# Reading a minibinder interface, change by change

The starting design is a 79-residue minibinder with three helices, set against a NADAR domain-containing protein. All structures and outcomes here come from computation, and none has been measured.

Target: MYNIICFHKPEEPNGFLSNWYMSSFSDDEYGEFSSAEQYMMYRKAVFFGDDETARQVMVLSSPAEIKALGRLVKGFDQKLWDENKYEIVKRGVQLKFSQNKELMEHLLSFGGCVFAECSVSDRVWGIGLSMSSPDRFSVKKWRGENLLGRVLTEISGNSYPII

Starting design: SEEERSLRLEALVLALVRAQAAGSRAMQKGVVRIFRAQGYPVEDFDDADDGSDPEAVEQEVHDLIRDAMAEVRARRARR

Structure prediction before any mutation:
């Protein structure tokens, strides 16, 4: 049995956990960012050598537009991305929380828990269930990989359940 | 020019986000077809045949992109 902390939109309770939450952080290798979504899409564009898209990602601030731009990365290879996306996103999320003390304190304040991104449409980063689903509190009923929830759980020093 | 291409890309991205927010599969397909015609492969888009017809909304897609271009020009003038 797990204490499950659910989140979805950046403007809702626990929204600071979302990759769409606006926060400033920097990566010594890759530059400065205004959200974890911007970090992920920049790293994706750089990973596949799409310099045009990488530059455009850095011009935008809207996470919705940045996500849409990430779908346009030239040279994209799903297998290579799947093999690397977890560690890339984990690095960006680690920087977000380690460089924003109030966010890190909030993340750690939940104690022993597992984080779950409640997105119906995102079965990779989220659980495939909404904030209104009672099943969101039952790991065995999740319909997605919850990779962002896993990243957050690990960064907070908690153990992620193996199913 | 590189600046013109960058402006058009930003506008097409904005148009796609607006088509998605409107819930119109036909308009989303229409915008994606224009991306592809301009050399963007758009590999992360569900092309499933759902009966929606992007040609039925061709003028609406054109208007959406024109409006997005105008907004992007305005944004850049404020930067």
């Amino acid at each position: 049995m797990y204490n499950i902390i659910c989140f979805h939109k950046p403007e809702e309770p626990n929204g600071f956990l979302s990759n769409w939450y606006m926060s400033s952080f920097s990566d010594d290798e890759y530059g400065e960012f205004s959200s974890a979504e911007q970090y992920m899409m920049y790293r994706k564009a750089v990973f596949f050598g799409d310099d045009e898209t990488a530059r455009q990602v850095m011009v935008l601030s809207s996470p919705a537009e940045i996500k849409a731009l990430g779908r346009l990365v030239k040279g994209f290879d799903q297998k290579l991305w799947d093999e690397n996306k977890y560690e890339i996103v984990k690095r960006g999320v680690q920087l977000k929380f380690s460089q924003n003390k109030e966010l890190m304190e909030h993340l750690l304040s939940f104690g022993g828990c597992v984080f779950a991104e409640c997105s119906v449409s995102d079965r990779v980063w989220g659980i495939g269930l909404s904030m209104s689903s009672p099943d969101r509190f039952s790991v065995k009923k999740w319909r997605g990989e919850n990779l962002l929830g896993r990243v957050l759980t690990e960064i907070s020093g908690n153990s992620y359940p193996i199913i | 020019s590189e600046e013109e291409r960058s402006l058009r890309l930003e506008a097409l991205v904005l148009a796609l986000v607006r088509a998605q927010a409107a819930g119109s599969r036909a308009m989303q397909k229409g915008v994606v077809r224009i991306f592809r015609a301009q050399g963007y492969p758009v590999e992360d888009f569900d092309d499933a045949d759902d009966g929606s017809d992007p040609e039925a909304v061709e003028q609406e897609v054109h208007d959406l992109i024109r409006d997005a271009m105008a907004e992007v020009r305005a944004r850049r003038a404020r930067r």

The binder's first helix lies along a helical stretch of the target that includes Glu52, Gln56, Glu65 and Leu69. Its second helix and the following loop meet target Arg71, Leu72, Lys74 and Phe76, while its third helix reaches Glu65. Each variant changes one binder residue and is compared with the baseline, the best design so far.

## E43I

Q: Binder Glu43, in the loop, rests against target Phe76. Would E43I be a gain or a loss for binding?

A: A large predicted loss. The variant has no reliable pose, so there are no contacts to explain why. The starting design remains the baseline.

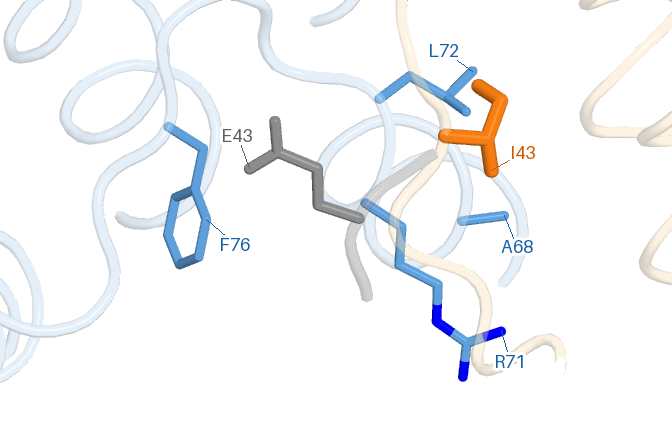
E43I laid onto the baseline pose near target Arg71, Leu72 and Phe76, with the old side chain gray, the new one orange and target residues blue. Dashes in these pictures mark polar contacts in a single prediction; the description keeps to bonds found in a majority of the models.

## S6A

Q: Binder Ser6, in the first helix, hydrogen-bonds to target Gln56. Would the S6A variant bind less well than the baseline?

A: Yes, it is predicted to bind less well, and its placement becomes uncertain. Alanine has no hydroxyl, so it probably gives up a polar contact and offers nothing in return.

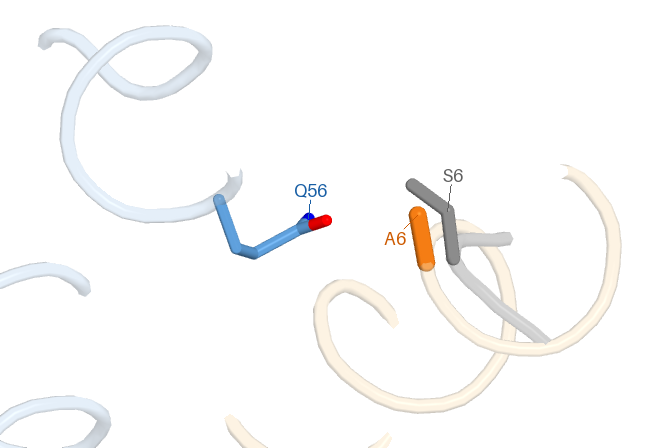
S6A overlaid on the baseline pose beside target Gln56.

## D44Y

Q: Binder Asp44, in the loop, lies against target Arg71. In which direction does D44Y shift affinity?

A: Downward in the prediction, with no dependable pose. Tyrosine removes a negative charge beside an arginine and adds a bulky ring, and either could be responsible.

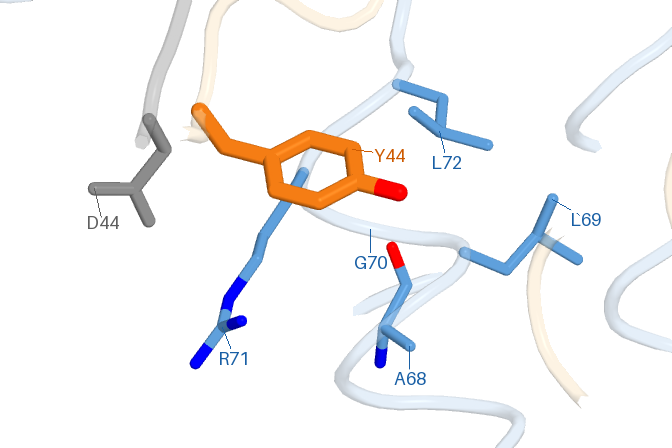
D44Y placed on the baseline pose near target Ala68 through Leu72.

## E43M

Q: E43M puts a flexible, nonpolar side chain where binder Glu43 meets target Phe76. Is it a gain-of-affinity substitution?

A: No, computed affinity falls sharply, and no convincing pose emerges. Methionine often suits an aromatic neighbor, so simple chemistry does not account for this result.

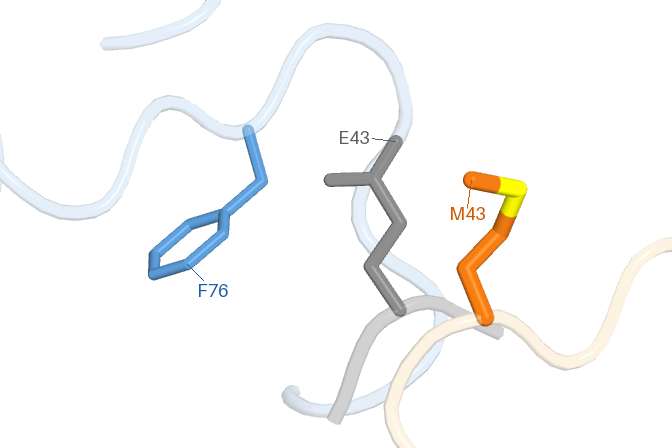
E43M shown with target Phe76.

## Q20E

Q: Binder Gln20, in the first helix, only grazes target Arg71. In what direction, if any, would Q20E move binding?

A: Upward, by prediction. Glu20 still makes scant contact with Arg71, but binder Glu43 gains a hydrogen bond to the backbone of target Phe76. A negative charge near the arginine may help even without close pairing. Q20E is carried into the baseline.

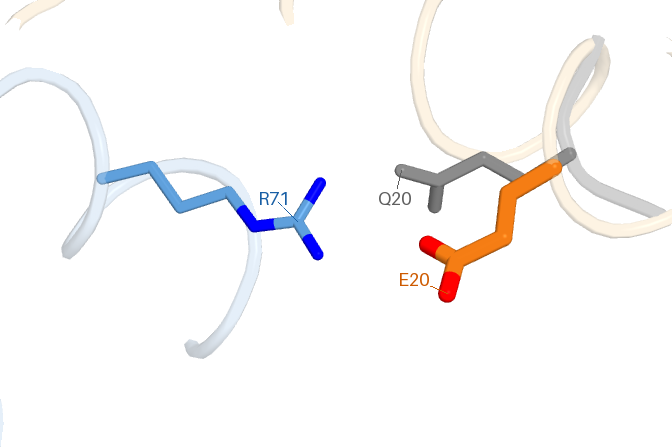
Q20E shown with target Arg71.

## E10V

Q: Binder Glu10, in the first helix, packs against target Leu60 and sits near the like-charged target Glu65. Would an E10V variant lose grip?

A: Yes, its modelled grip loosens. Val10 touches target Gln56 instead of Leu60. Binder Ser6 loses its backbone hydrogen bond to Gln56, Leu9 loses its packing there, and Glu43 loses its bond to target Phe76.

Binder Tyr40 gains contact with target Leu72 and Lys74, and Glu43 pairs with target Lys44. The rearrangement seems to cost more than these additions and the relief of repulsion repay.

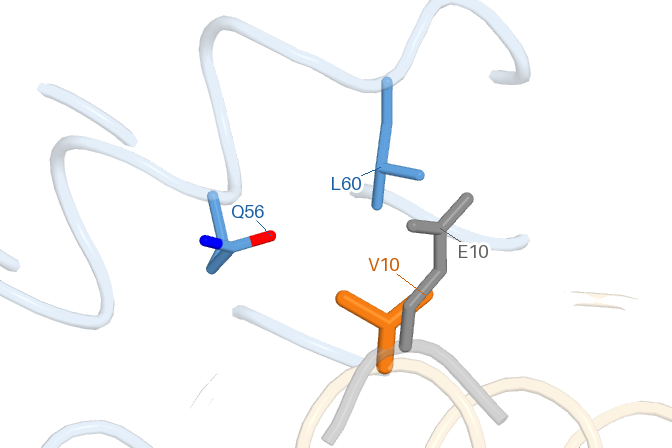
E10V shown with target Gln56 and Leu60.

## R5Y

Q: Binder Arg5, in the first helix, packs and forms a salt bridge with target Glu52, close to the positive target Lys74. Would R5Y be a gain or a loss?

A: A predicted loss. Tyr5 hardly reaches either residue. Binder Leu9 and Leu12 gain contact with target Leu72, but Phe35 loses it, and the Ser6 backbone bond to target Gln56 goes. The salt bridge is probably worth more than avoiding the nearby lysine.

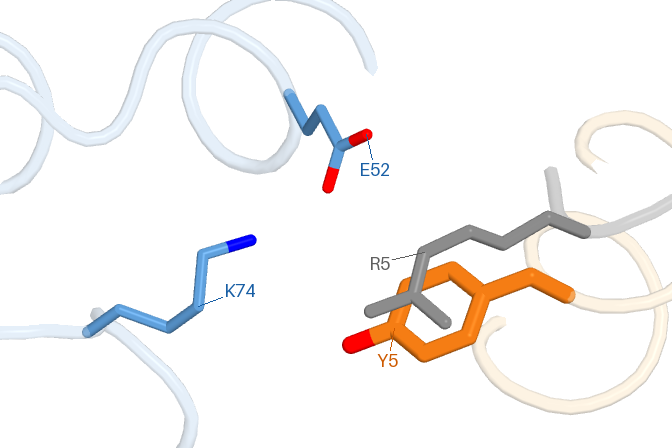
R5Y shown with target Glu52 and Lys74.

## R75N

Q: Binder Arg75, in the third helix, forms a salt bridge with target Glu65. Would the R75N variant bind less well than the baseline?

A: Yes, far less well in the model, with no settled pose. Asparagine is short and neutral, and likely cannot replace the arginine's reach or charge.

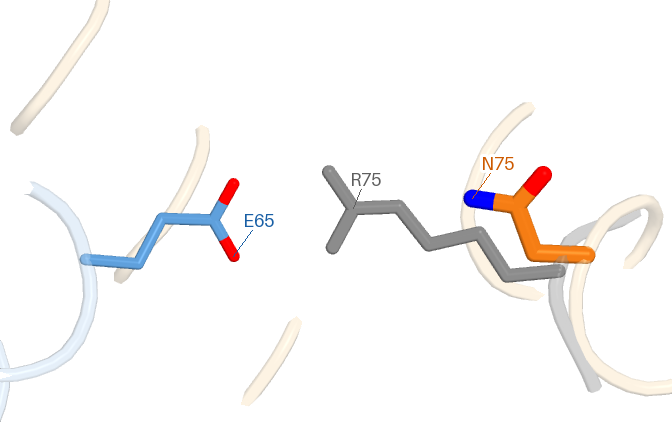
R75N overlaid on the baseline pose near target Glu65.

## R75E

Q: R75E reverses the charge of the binder arginine that pairs with target Glu65. Which way does affinity shift?

A: Steeply downward, as computed, and again the pose is unreliable. Two acids would repel each other here, but neutral asparagine also fares badly, so the missing arginine is the likelier shared cause.

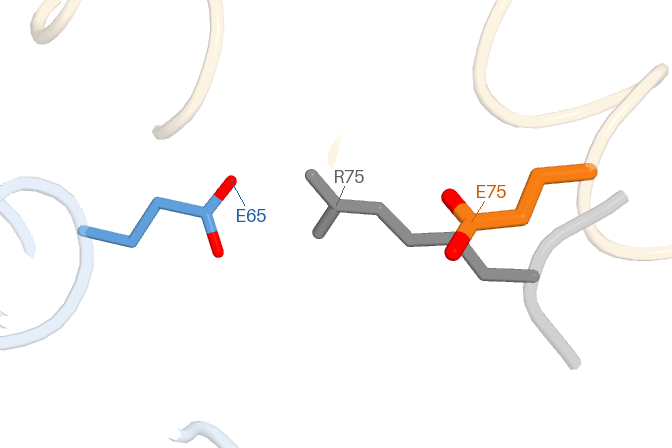
R75E shown with target Glu65.

## E43I with Glu20 present

Q: In the current baseline, binder Glu43 hydrogen-bonds to the backbone of target Phe76. Is E43I a gain-of-affinity substitution here?

A: Yes, predicted affinity improves. Ile43 packs against target Arg71 and Phe76 and makes a backbone-to-backbone hydrogen bond with Arg71. Binder Arg5 is no longer close to target Lys74, while binder Asp44 gives up its packing on Arg71 and a salt bridge with target Lys44.

Isoleucine plausibly suits the aromatic ring and the arginine's hydrocarbon stem. The same change fares very badly without Q20E, so its value depends on context, though the contacts do not show why. E43I joins the baseline.

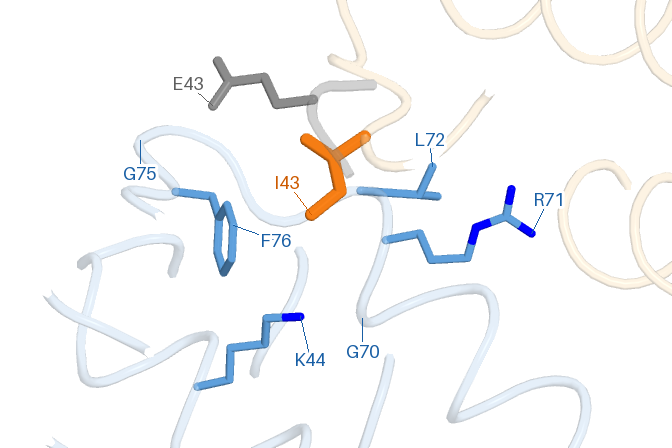
E43I shown with target residues including Lys44, Arg71, Leu72 and Phe76.

## F35L

Q: Binder Phe35, in the second helix, packs against target Leu72. In what direction, if any, would F35L move binding?

A: Strongly upward in the prediction. Leu35 keeps the contact, and binder Pro41 now reaches Leu72 too. The smaller hydrophobic side chain may let the loop close around the target's leucine. F35L is kept.

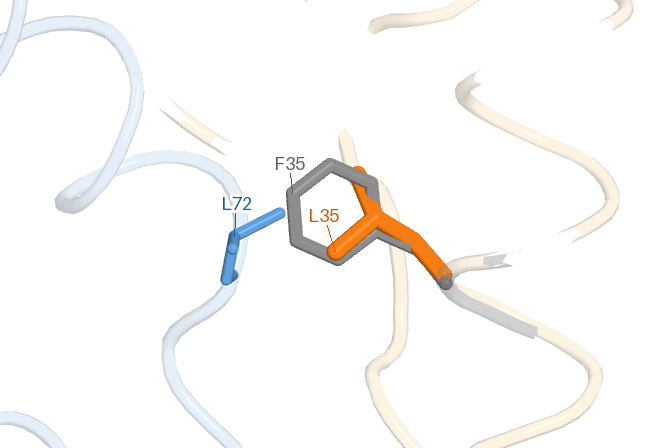
F35L shown with target Leu72.

## L35N

Q: Binder Leu35 now sits against target Leu72. If the L35N variant were made, would it lose grip?

A: Yes, its grip is expected to loosen greatly, and no trustworthy pose remains. Asparagine is close to leucine in size but polar, which suggests that this contact needs a hydrophobic side chain.

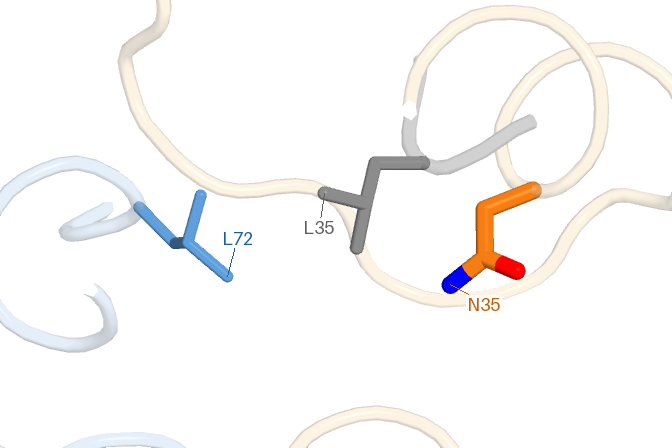
L35N placed on the baseline pose beside target Leu72.

## D44E

Q: Binder Asp44 now only brushes target Arg71 and Gln78. Would D44E be a gain or a loss?

A: Neither, as far as the prediction can tell. Glu44 makes a hydrogen bond to Arg71 that involves backbone. The charge is preserved and the extra length seems to matter little, so the baseline keeps Asp44.

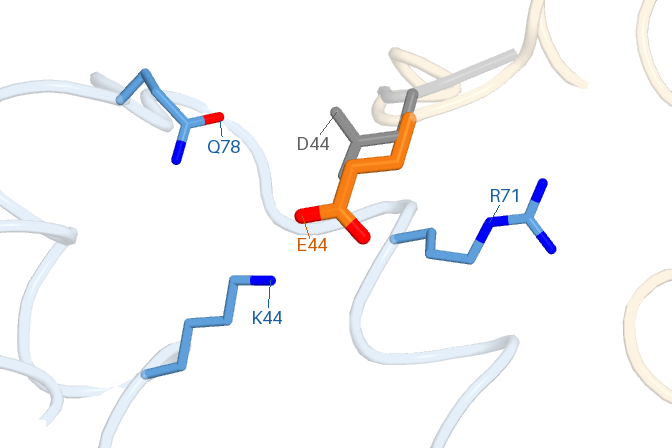
D44E shown with target Lys44, Arg71 and Gln78.

## I43P

Q: Binder Ile43 packs against target Arg71 and Phe76 and shares a backbone hydrogen bond with Arg71. Would the I43P variant bind less well than the baseline?

A: Yes, it is modelled to bind much less well. Pro43 lies against target Leu72 and Val73 instead, and binder Pro41 loses Leu72. Binder Asp44 takes over the backbone bond and packing with Arg71 and pairs with target Lys44. Proline is rigid and has no backbone NH, so it probably forces the loop into a poorer alignment.

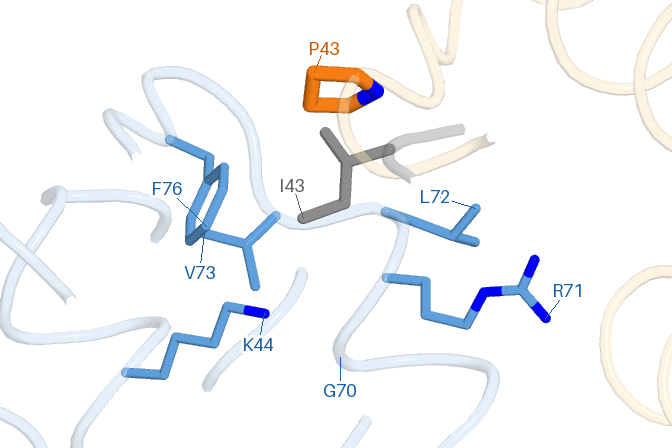
I43P shown with target residues including Arg71, Leu72, Val73 and Phe76.

## E20D

Q: In the present baseline, binder Glu20 forms a salt bridge with target Arg71. In which direction does E20D shift affinity?

A: In neither; predicted affinity is about the same. The shorter Asp20 has no lasting contact with the target, which suggests that nearby negative charge matters more than the bridge itself. Glu20 stays.

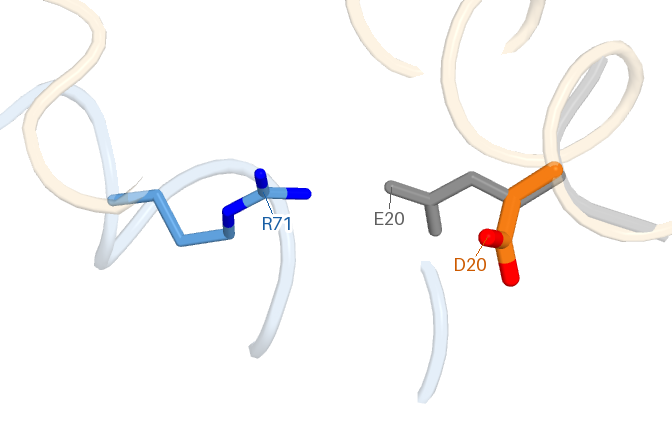
E20D shown with target Arg71.

## S6Y

Q: Binder Ser6 makes both side-chain and backbone hydrogen bonds with target Gln56. Is S6Y a gain-of-affinity substitution?

A: No, computed affinity is essentially unchanged. Tyr6 packs against target Glu52 and Arg55 and hydrogen-bonds to Arg55, while binder Leu9 gains contact with Glu52. These contacts appear to offset the lost bonds to Gln56, a trade that alanine cannot offer. The baseline keeps Ser6.

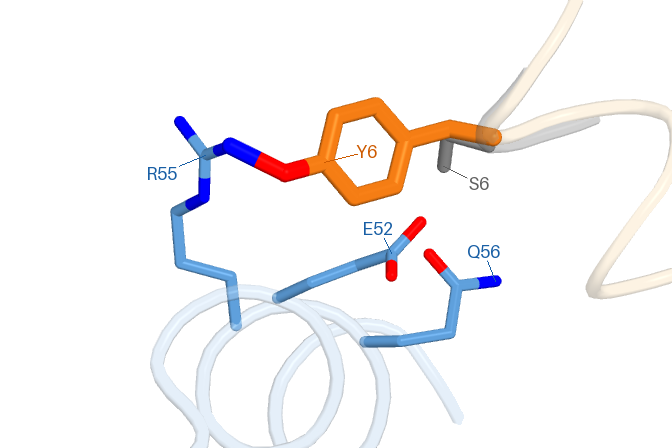
S6Y shown with target Glu52, Arg55 and Gln56.

## The resulting design

The best design is Q20E+F35L+E43I. It is predicted to bind far better than the starting design, and its interface is modelled with confidence.

Final design: SEEERSLRLEALVLALVRAEAAGSRAMQKGVVRILRAQGYPVIDFDDADDGSDPEAVEQEVHDLIRDAMAEVRARRARR

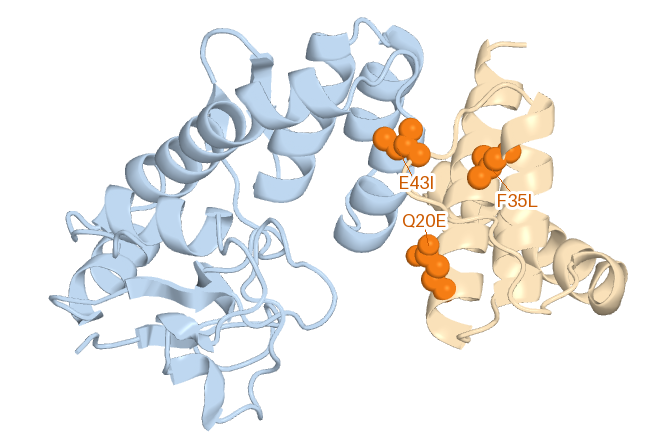
The final complex, with the target pale blue, the binder pale orange and the side chains that differ from the start as orange spheres.

## What this target wants

The predictions favor hydrophobic cover for target Leu72, supplied by binder Leu35, Pro41 and Val42. At binder position 35, leucine is preferred to the larger phenylalanine and to polar asparagine. Binder Leu9, Val13, Leu14 and Val17 pack along the target surface formed by Gln56, Ala64, Glu65 and Leu69, although no variant tests them.

Around that packing, the predictions favor binder Arg5 and Arg75, opposite target Glu52 and Glu65. Near target Arg71, they favor an acid at binder positions 20 and 44, where aspartate and glutamate serve about equally. Binder Ile43 suits target Arg71 and Phe76, but its benefit appears only with Glu20 present. Binder position 6 does best with a side chain that can hydrogen-bond, either serine or tyrosine.

The predictions disfavor proline at binder position 43, methionine there in the starting design, tyrosine at 44, alanine at 6, and giving up either paired arginine. They also caution against removing a charge merely because a like charge is nearby, since both E10V and R5Y lower predicted affinity.